User: The target is cytochrome b pre-mRNA-processing protein 3 from Rhodobacterales: MSKKPKNKGVGASSVKAMLVQYSCPLPYHQVRARFMGNIATPDIAASPMQEIQRIWNNNLPTFESKSEADEFFGVLIQGLWNGLSSHQKLTDPFKLGRIATAPASLEYLNRLSRVRREEIEGFVDGLFGDKEELDLPESAHKAVSILGEMRSIFAATEQLADQQASVDTMTETIRHFQQMTRIAETEINAVIQSCKKARAQTLETLPMDRPGTLH
The starting binder is this nanobody: QVQLVESGGGLVQAGGSLRLSCAASGRSIDDLTVGWFRQAPGKEREIVGAIHLRIGLEYYADSVRGRVTISRDYAQNTVYLQMNSLKPEDTAVYYCAASDNSPLFGSRKEESYDYWGQGTQVTVSS

Predicted structure:
């Protein structure tokens, strides 16, 4: 079994530092989910370079050298995007980011709901890229619809004012959000797998089954 | 407008099982949150559990957790409450209720539910 060298020096810490250094408008967990959606998309024109540009609202940082630019893109692609490609394997399903356990509180509930909403939004944004419509397999279309409903529930919970909620109510809501996290992971992986299958089927038919294709 | 009709209540021995049905008409259950409530004699009506049908998110009260399961049959537009290991304290009138306002999961409040069935009696004997 071969391993990559330990001293690559590119991982989650480096990516998080790069996002801060260049004033990324999105938090790490949203960038991570967005890259996963970009990988999963049936859109064959999608690229990590285009997705990085969209993350900065098509207003990339100004670099003082080619070396700085190379490091910026290298950290994002090698430190995050490339690693997420493994989640297209059935044996390595994608999982949402871990959120540190804390005592039940409105602050913890708000953080949990915000992170999950941002992850769902990121994944869907990356899946669609700059397109308003996408030809999704039926199971992926259903999964995206369910993710959209879950996004709305998390968003509604974020809008709760700082009111005294009972410990029982907060504990119940946290339990539901744990269940929703598992459901969201299932639906995200359904998108990943069904879109992978759709791309494979498209590629099989193009070169050999195009009678009358140009010369 | 949604109509809900419960069925499947009756007499059962302690330790036994029973499945209640809530048949909906007027709208697809896929657009609803369905809750099961019960009211024992002399007590306030209490939630037993709920399901948000589109997402499949489930809630169960602590008093019944591990003993009940909510399920559905879209072809018959029906939601079920499977109850196992029944105890005499489970004796109550059981109601199904529904909301089209997709309340947050775990809503314990009757006020969150717009449509109600007429109830079905469950009696658990020792």
């Amino acid at each position: 079994m071969s391993k990559k060298p330990k001293n690559k020096g590119v991982g989650a810490s480096s990516v998080k530092a790069m996002l801060v250094q260049y004033s990324c408008p999105l938090p790490y967990h949203q960038v991570r989910a967005r890259f996963m959606g970009n990988i999963a998309t049936p859109d064959i024109a999608a690229s990590p370079m285009q997705e990085i540009q969209r993350i900065w609202n098509n207003n990339l940082p100004t670099f003082e050298s080619k070396s700085e630019a190379d490091e910026f893109f290298g950290v994002l692609i090698q430190g995050l995007w490339n690693g997420l490609s493994s989640h297209q394997k059935l044996t390595d399903p994608f999982k949402l980011g871990r959120i540190a356990t804390a005592p039940a509180s409105l602050e913890y509930l708000n953080r949990l709901s915000r992170v999950r909403r941002e992850e769902i939004e990121g994944f869907v944004d990356g899946l669609f890229g700059d397109k308003e419509e996408l030809d999704l397999p039926e199971s992926a279309h259903k999964a995206v619809s369910i993710l959209g409903e879950m996004r709305s529930i998390f968003a509604a919970t974020e809008q709760l004012a700082d009111q005294q909620a009972s410990v029982d109510t907060m504990t119940e809501t946290i339990r539901h959000f744990q269940q929703m996290t598992r459901i969201a992971e299932t639906e995200i992986n359904a998108v990943i797998q069904s879109c992978k299958k759709a791309r494979a089927q498209t590629l099989e038919t193009l070169p050999m089954d195009r009678p009358g294709t140009l010369h | 407008q949604v109509q809900l009709v419960e069925s499947g209540g009756g007499l059962v021995q302690a330790g036994g099982s029973l499945r209640l049905s809530c048949a909906a008409s007027g709208r697809s259950i896929d657009d609803l949150t369905v809750g099961w409530f019960r009211q024992a004699p002399g007590k306030e009506r209490e939630i037993v559990g709920a399901i948000h049908l589109r997402i499949g998110l489930e809630y169960y009260a602590d008093s019944v957790r591990g003993r009940v399961t909510i399920s559905r049959d879209y072809a018959q537009n029906t939601v079920y409450l499977q109850m196992n290991s029944l105890k005499p304290e489970d004796t109550a009138v059981y109601y199904c209720a529904a909301s089209d306002n997709s309340p947050l999961f775990g809503s314990r409040k009757e006020e969150s539910y717009d449509y109600w069935g007429q109830g079905t009696q469950v009696t658990v004997s020792s």
Where do they meet?

Advisor: On a helical surface of the target. All structures and outcomes here are computed predictions, with no assay behind them. Numbering runs sequentially along each chain, not by an antibody scheme.

In the binder's CDR2, H52 hydrogen-bonds to target E149, R54 to S145, and the backbone of E58 to Q179. Binder I55 rests against target I146, E149 and M150, L57 against H176, Q179 and M180, and Y59 against E172 and H176. From CDR3, F105 also meets target H176, while framework R65 lies near the like-charged target R175. Each variant is compared with the parent, the best design so far.

User: What does S107R do in CDR3?

Advisor: It is expected to reduce affinity. Binder S107 has no stable target contact, and with arginine the complex cannot be modelled reliably. No lost serine contact explains this result.

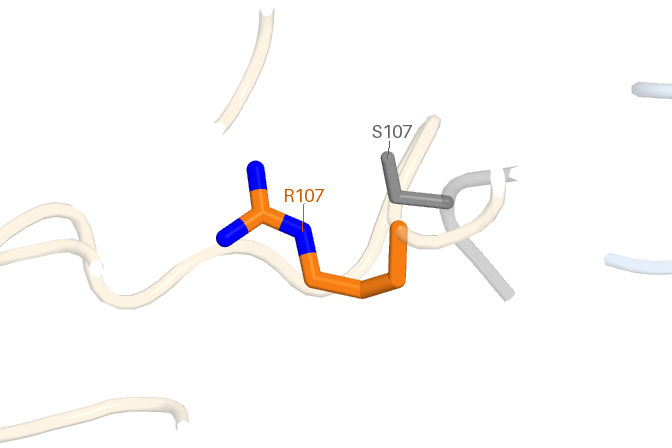
Binder swap S107R, with the old side chain gray and the new one orange; target residues, blue in close-ups, are too distant to appear here. In every panel, a dashed line is a polar contact in that particular model; the text follows the consensus of the predictions, so the two can differ.

User: And R54N/G106K, across CDR2 and CDR3?

Advisor: The predicted effect is negative. Binder R54 hydrogen-bonds to target S145 in the parent, G106 has no lasting partner, and the variant has no dependable placement. Asparagine may be too short for that bond, or the loop may need glycine's flexibility; the pair leaves this open.

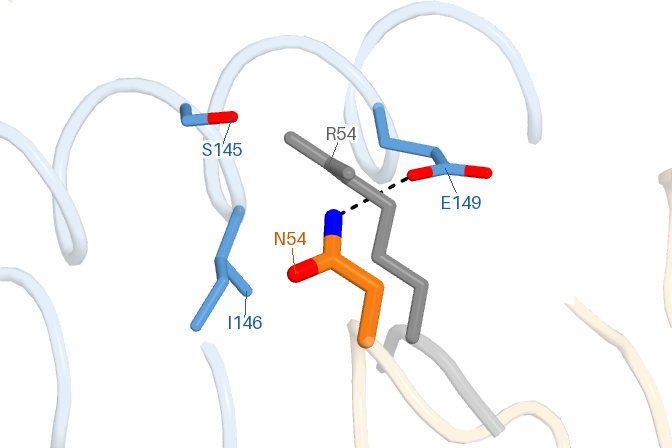
Binder swap R54N beside target S145, I146 and E149.

User: What about G56Q in CDR2?

Advisor: This swap is expected to reduce affinity. Binder G56 only grazes target Q179 and I183, and glutamine leaves the binding mode uncertain. A side chain here may crowd the helix or distort the loop.

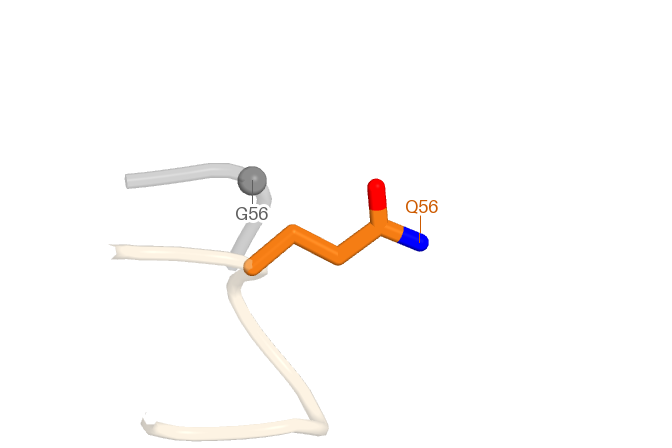
Binder swap G56Q, with no target residue near enough to draw.

User: How does F105L in CDR3 fare?

Advisor: Its predicted effect is negative. Binder F105 lies against target H176, whereas the leucine variant finds no convincing fit. Both side chains are hydrophobic, so the ring's size or flat face probably matters.

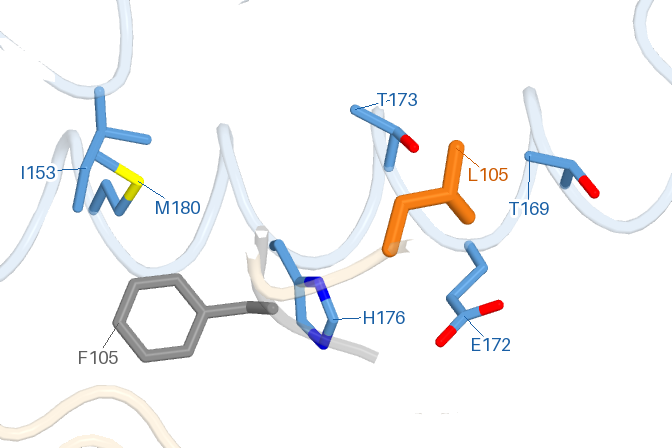
Binder swap F105L, overlaid on the parent's pose, among target I153, T169, E172, T173, H176 and M180.

User: And next door, L104H?

Advisor: Histidine is expected to reduce affinity. Binder L104 lightly brushes target I153 and T157, and the variant cannot be placed with confidence. A polar ring may suit this largely nonpolar patch less well than leucine.

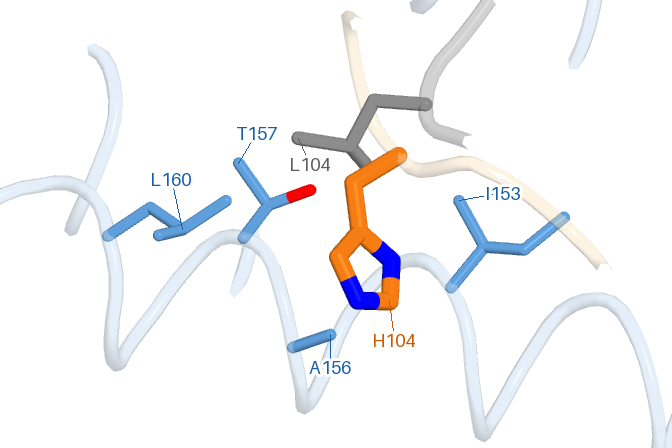
Binder swap L104H near target I153, A156, T157 and L160.

User: What happens with E58N in CDR2?

Advisor: The predicted effect is negative, so the starting design remains the parent. Binder E58 makes a backbone hydrogen bond to target Q179, and the variant has no reliable pose. Asparagine could in principle keep that bond, so the contacts do not explain the loss.

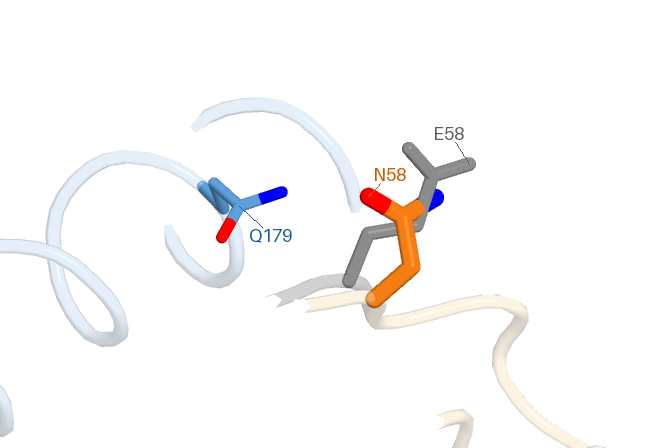
Binder swap E58N beside target Q179.

User: What does S107F do?

Advisor: It is expected to enhance affinity, and this variant becomes the parent. Where serine has no steady partner, binder F107 settles against target H176, plausibly because an aromatic ring packs well on histidine. Elsewhere, binder I55 gains target M180, and binder R65 no longer sits close to target R175, which may ease repulsion.

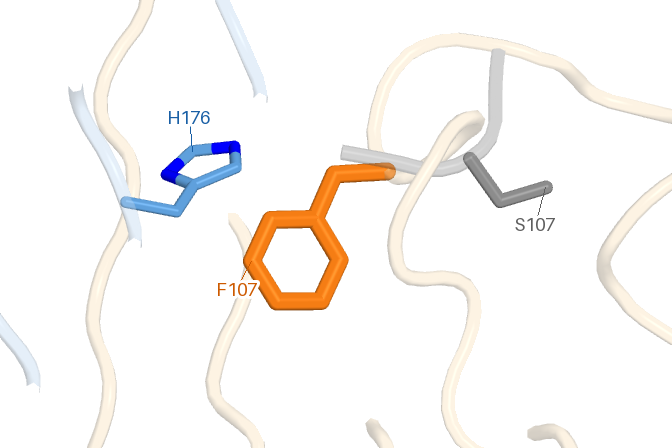
Binder swap S107F beside target H176.

User: And F107Q at that same position?

Advisor: The predicted effect is negative, and F107 stays. With glutamine replacing the ring against target H176, the binder's placement becomes uncertain. Together with the arginine result, this suggests that long, flexible polar side chains fit poorly here.

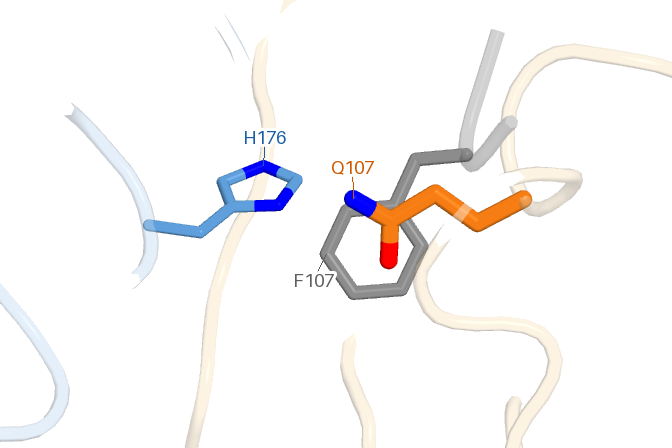
Binder swap F107Q beside target H176.

User: How about H52R/R54L in CDR2?

Advisor: The pair is expected to reduce affinity and is not kept. Binder R52 retains histidine's packing against target E149 and I153 and adds a salt bridge to E149. Binder R54 leans on E149 in this parent, and leucine touches both it and target I146. However, binder I55 loses target M180, and binder R65 returns near target R175. Those shifts may outweigh the local gains.

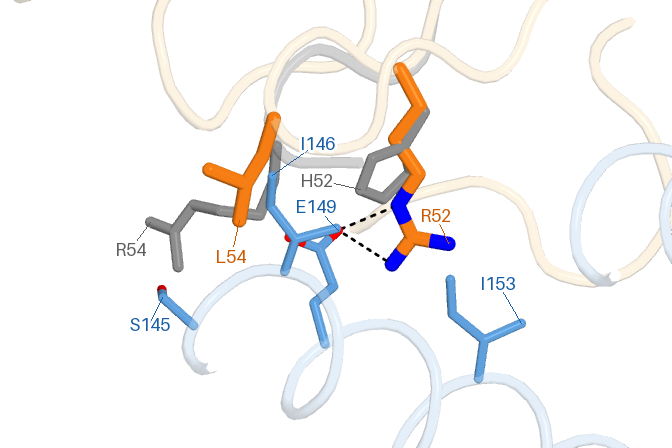
Binder swaps H52R/R54L with target S145, I146, E149 and I153.

User: What about P103N/R108H in CDR3?

Advisor: The predicted effect is strongly positive, and both swaps carry forward. Binder P103 has no consistent contact, but N103 reaches target A156. Binder R108 only skims target E172, while H108 nestles against T169 and E172. Binder I55 also gains target I153. Removing proline may free the loop, and compact histidine may fit better than arginine, but neither swap can be credited alone.

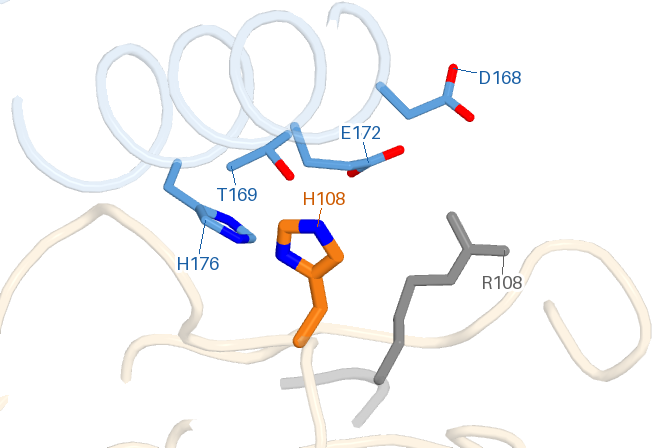
Binder swap R108H near target D168, T169, E172 and H176.

User: What does H52R do by itself on this parent?

Advisor: Predicted affinity is essentially unchanged, so H52 stays. Arginine trades histidine's packing against target E149 and I153 for a salt bridge to E149. Binder R54 also bridges to E149, while binder I55 loses target I153. The added charge pairing seems to be offset by lost packing.

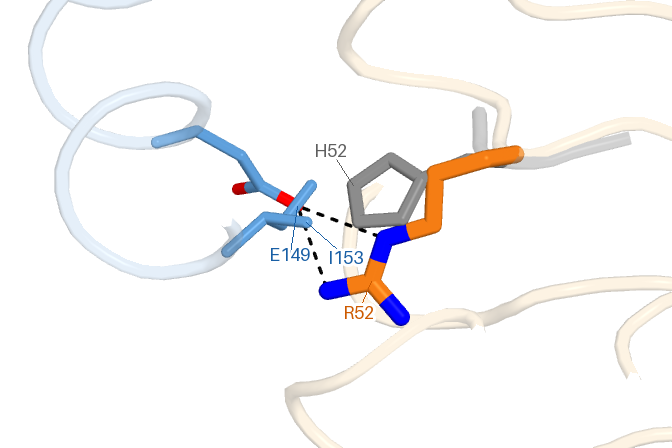
Binder swap H52R with target E149 and I153.

User: And I55E/Y59R in CDR2?

Advisor: This variant is expected to reduce affinity sharply. In the parent, binder I55 sits among target I146, E149, M150, I153 and M180, and binder Y59 lies along target E172 and H176. No trustworthy pose emerges with the charged replacements. Putting glutamate in a hydrophobic patch beside E149 is probably costly, though losing tyrosine may contribute too.

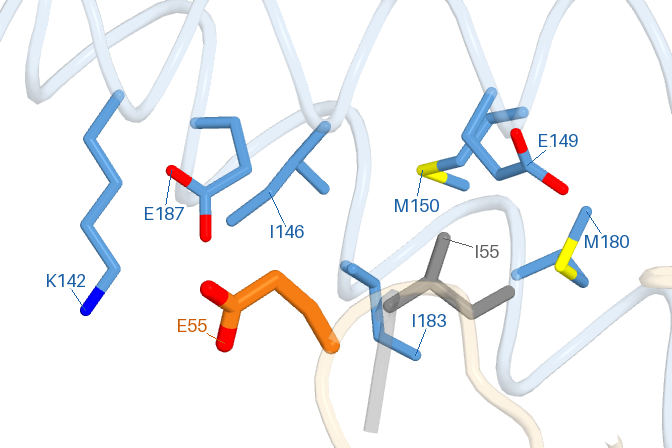
Binder swap I55E, overlaid on the parent's pose, with target residues including I146, E149, M150, M180 and I183.

User: How does T33S/R54L fare?

Advisor: Its predicted effect is positive, making it the new parent. Binder position 33, in CDR1, has no steady contact either way. Binder L54 keeps arginine's contact with target E149 and adds hydrophobic I146. Binder H52 gains a hydrogen bond to target E149 and binder N103 reaches target T157, although binder L57 loses target I183 and binder D62 nears the like-charged target E172. Leucine's packing may help, but R54L also appears in the unfavorable pair with H52R, so the accompanying swap or the parent seems to matter.

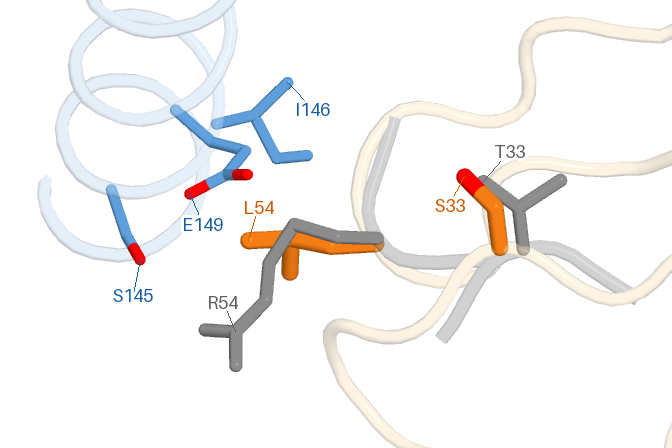
Binder swaps T33S/R54L, with target S145, I146 and E149.

User: What about L54K?

Advisor: Lysine is expected to enhance affinity and is carried forward. It gives up target I146, keeps E149, and both touches and hydrogen-bonds to S145. Its long chain and charged tip plausibly suit this polar, acidic spot. Binder S102 also gains target I153, while binder N103 loses target T157. The parent's like-charge pairings, binder D62 with target E172 and binder R65 with target R175, disappear, which may help as well.

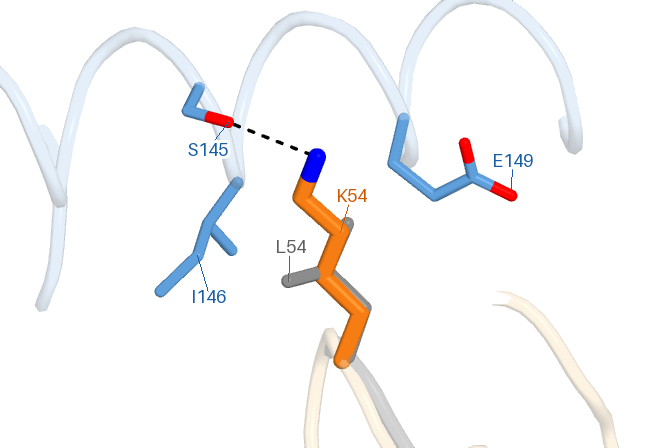
Binder swap L54K beside target S145, I146 and E149.

User: And F107V in CDR3?

Advisor: The predicted effect is strongly negative. Valine still touches target H176, but binder I55 and S102 lose target I153, and binder N103 loses target A156. Binder R65 again approaches target R175. New contacts from binder L57 to target I183 and binder F105 to target T169 apparently do not compensate. The larger ring may hold both loops in a better arrangement.

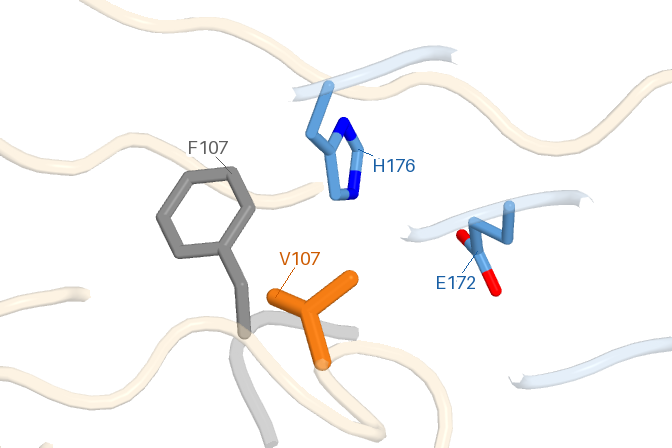
Binder swap F107V near target E172 and H176.

User: Which design is best overall?

Advisor: The one carrying T33S/R54K/P103N/S107F/R108H, a combination expected to enhance affinity greatly over the start, with a confidently modelled interface. Its sequence is: QVQLVESGGGLVQAGGSLRLSCAASGRSIDDLSVGWFRQAPGKEREIVGAIHLKIGLEYYADSVRGRVTISRDYAQNTVYLQMNSLKPEDTAVYYCAASDNSNLFGFHKEESYDYWGQGTQVTVSS

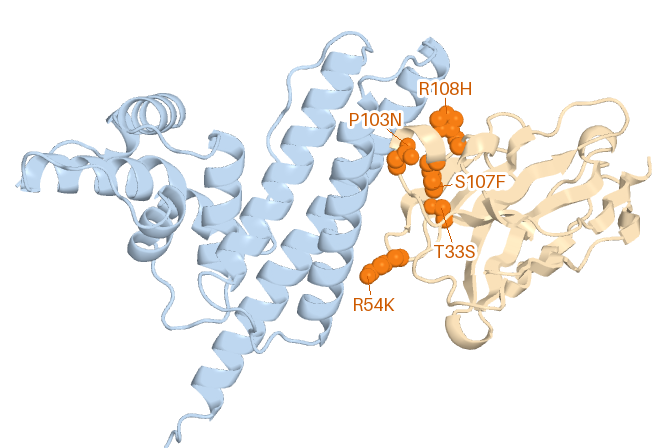
The whole final complex, with the target pale blue, the binder pale orange and side chains that differ from the start as orange spheres.

User: What does this target want from a binder?

Advisor: The predictions favor a hydrophobic core built from CDR2 and CDR3. Binder I55 covers the target patch around I146, M150, I153 and M180, with binder L57 and Y59 alongside at target H176. In the final model, binder L104 lies against target I153, F154, T157, H176, F177 and M180, and binder F105 against target L106, L109, T157, L160, A161 and T173. Phenylalanine is favored over leucine at 105, and over every alternative tried at 107, facing target H176.

Around that core, they favor polar side chains that can hydrogen-bond: binder H52 to target E149, K54 to S145, H108 to H176 and K109 to T169. Binder N103 and H108 are supported as a pair, and G56 and E58 are best retained.

They disfavor polar swaps at binder 104, small or long polar side chains at 107, and charges introduced together at 55 and 59. An extra salt bridge brings no predicted gain here when packing is lost with it.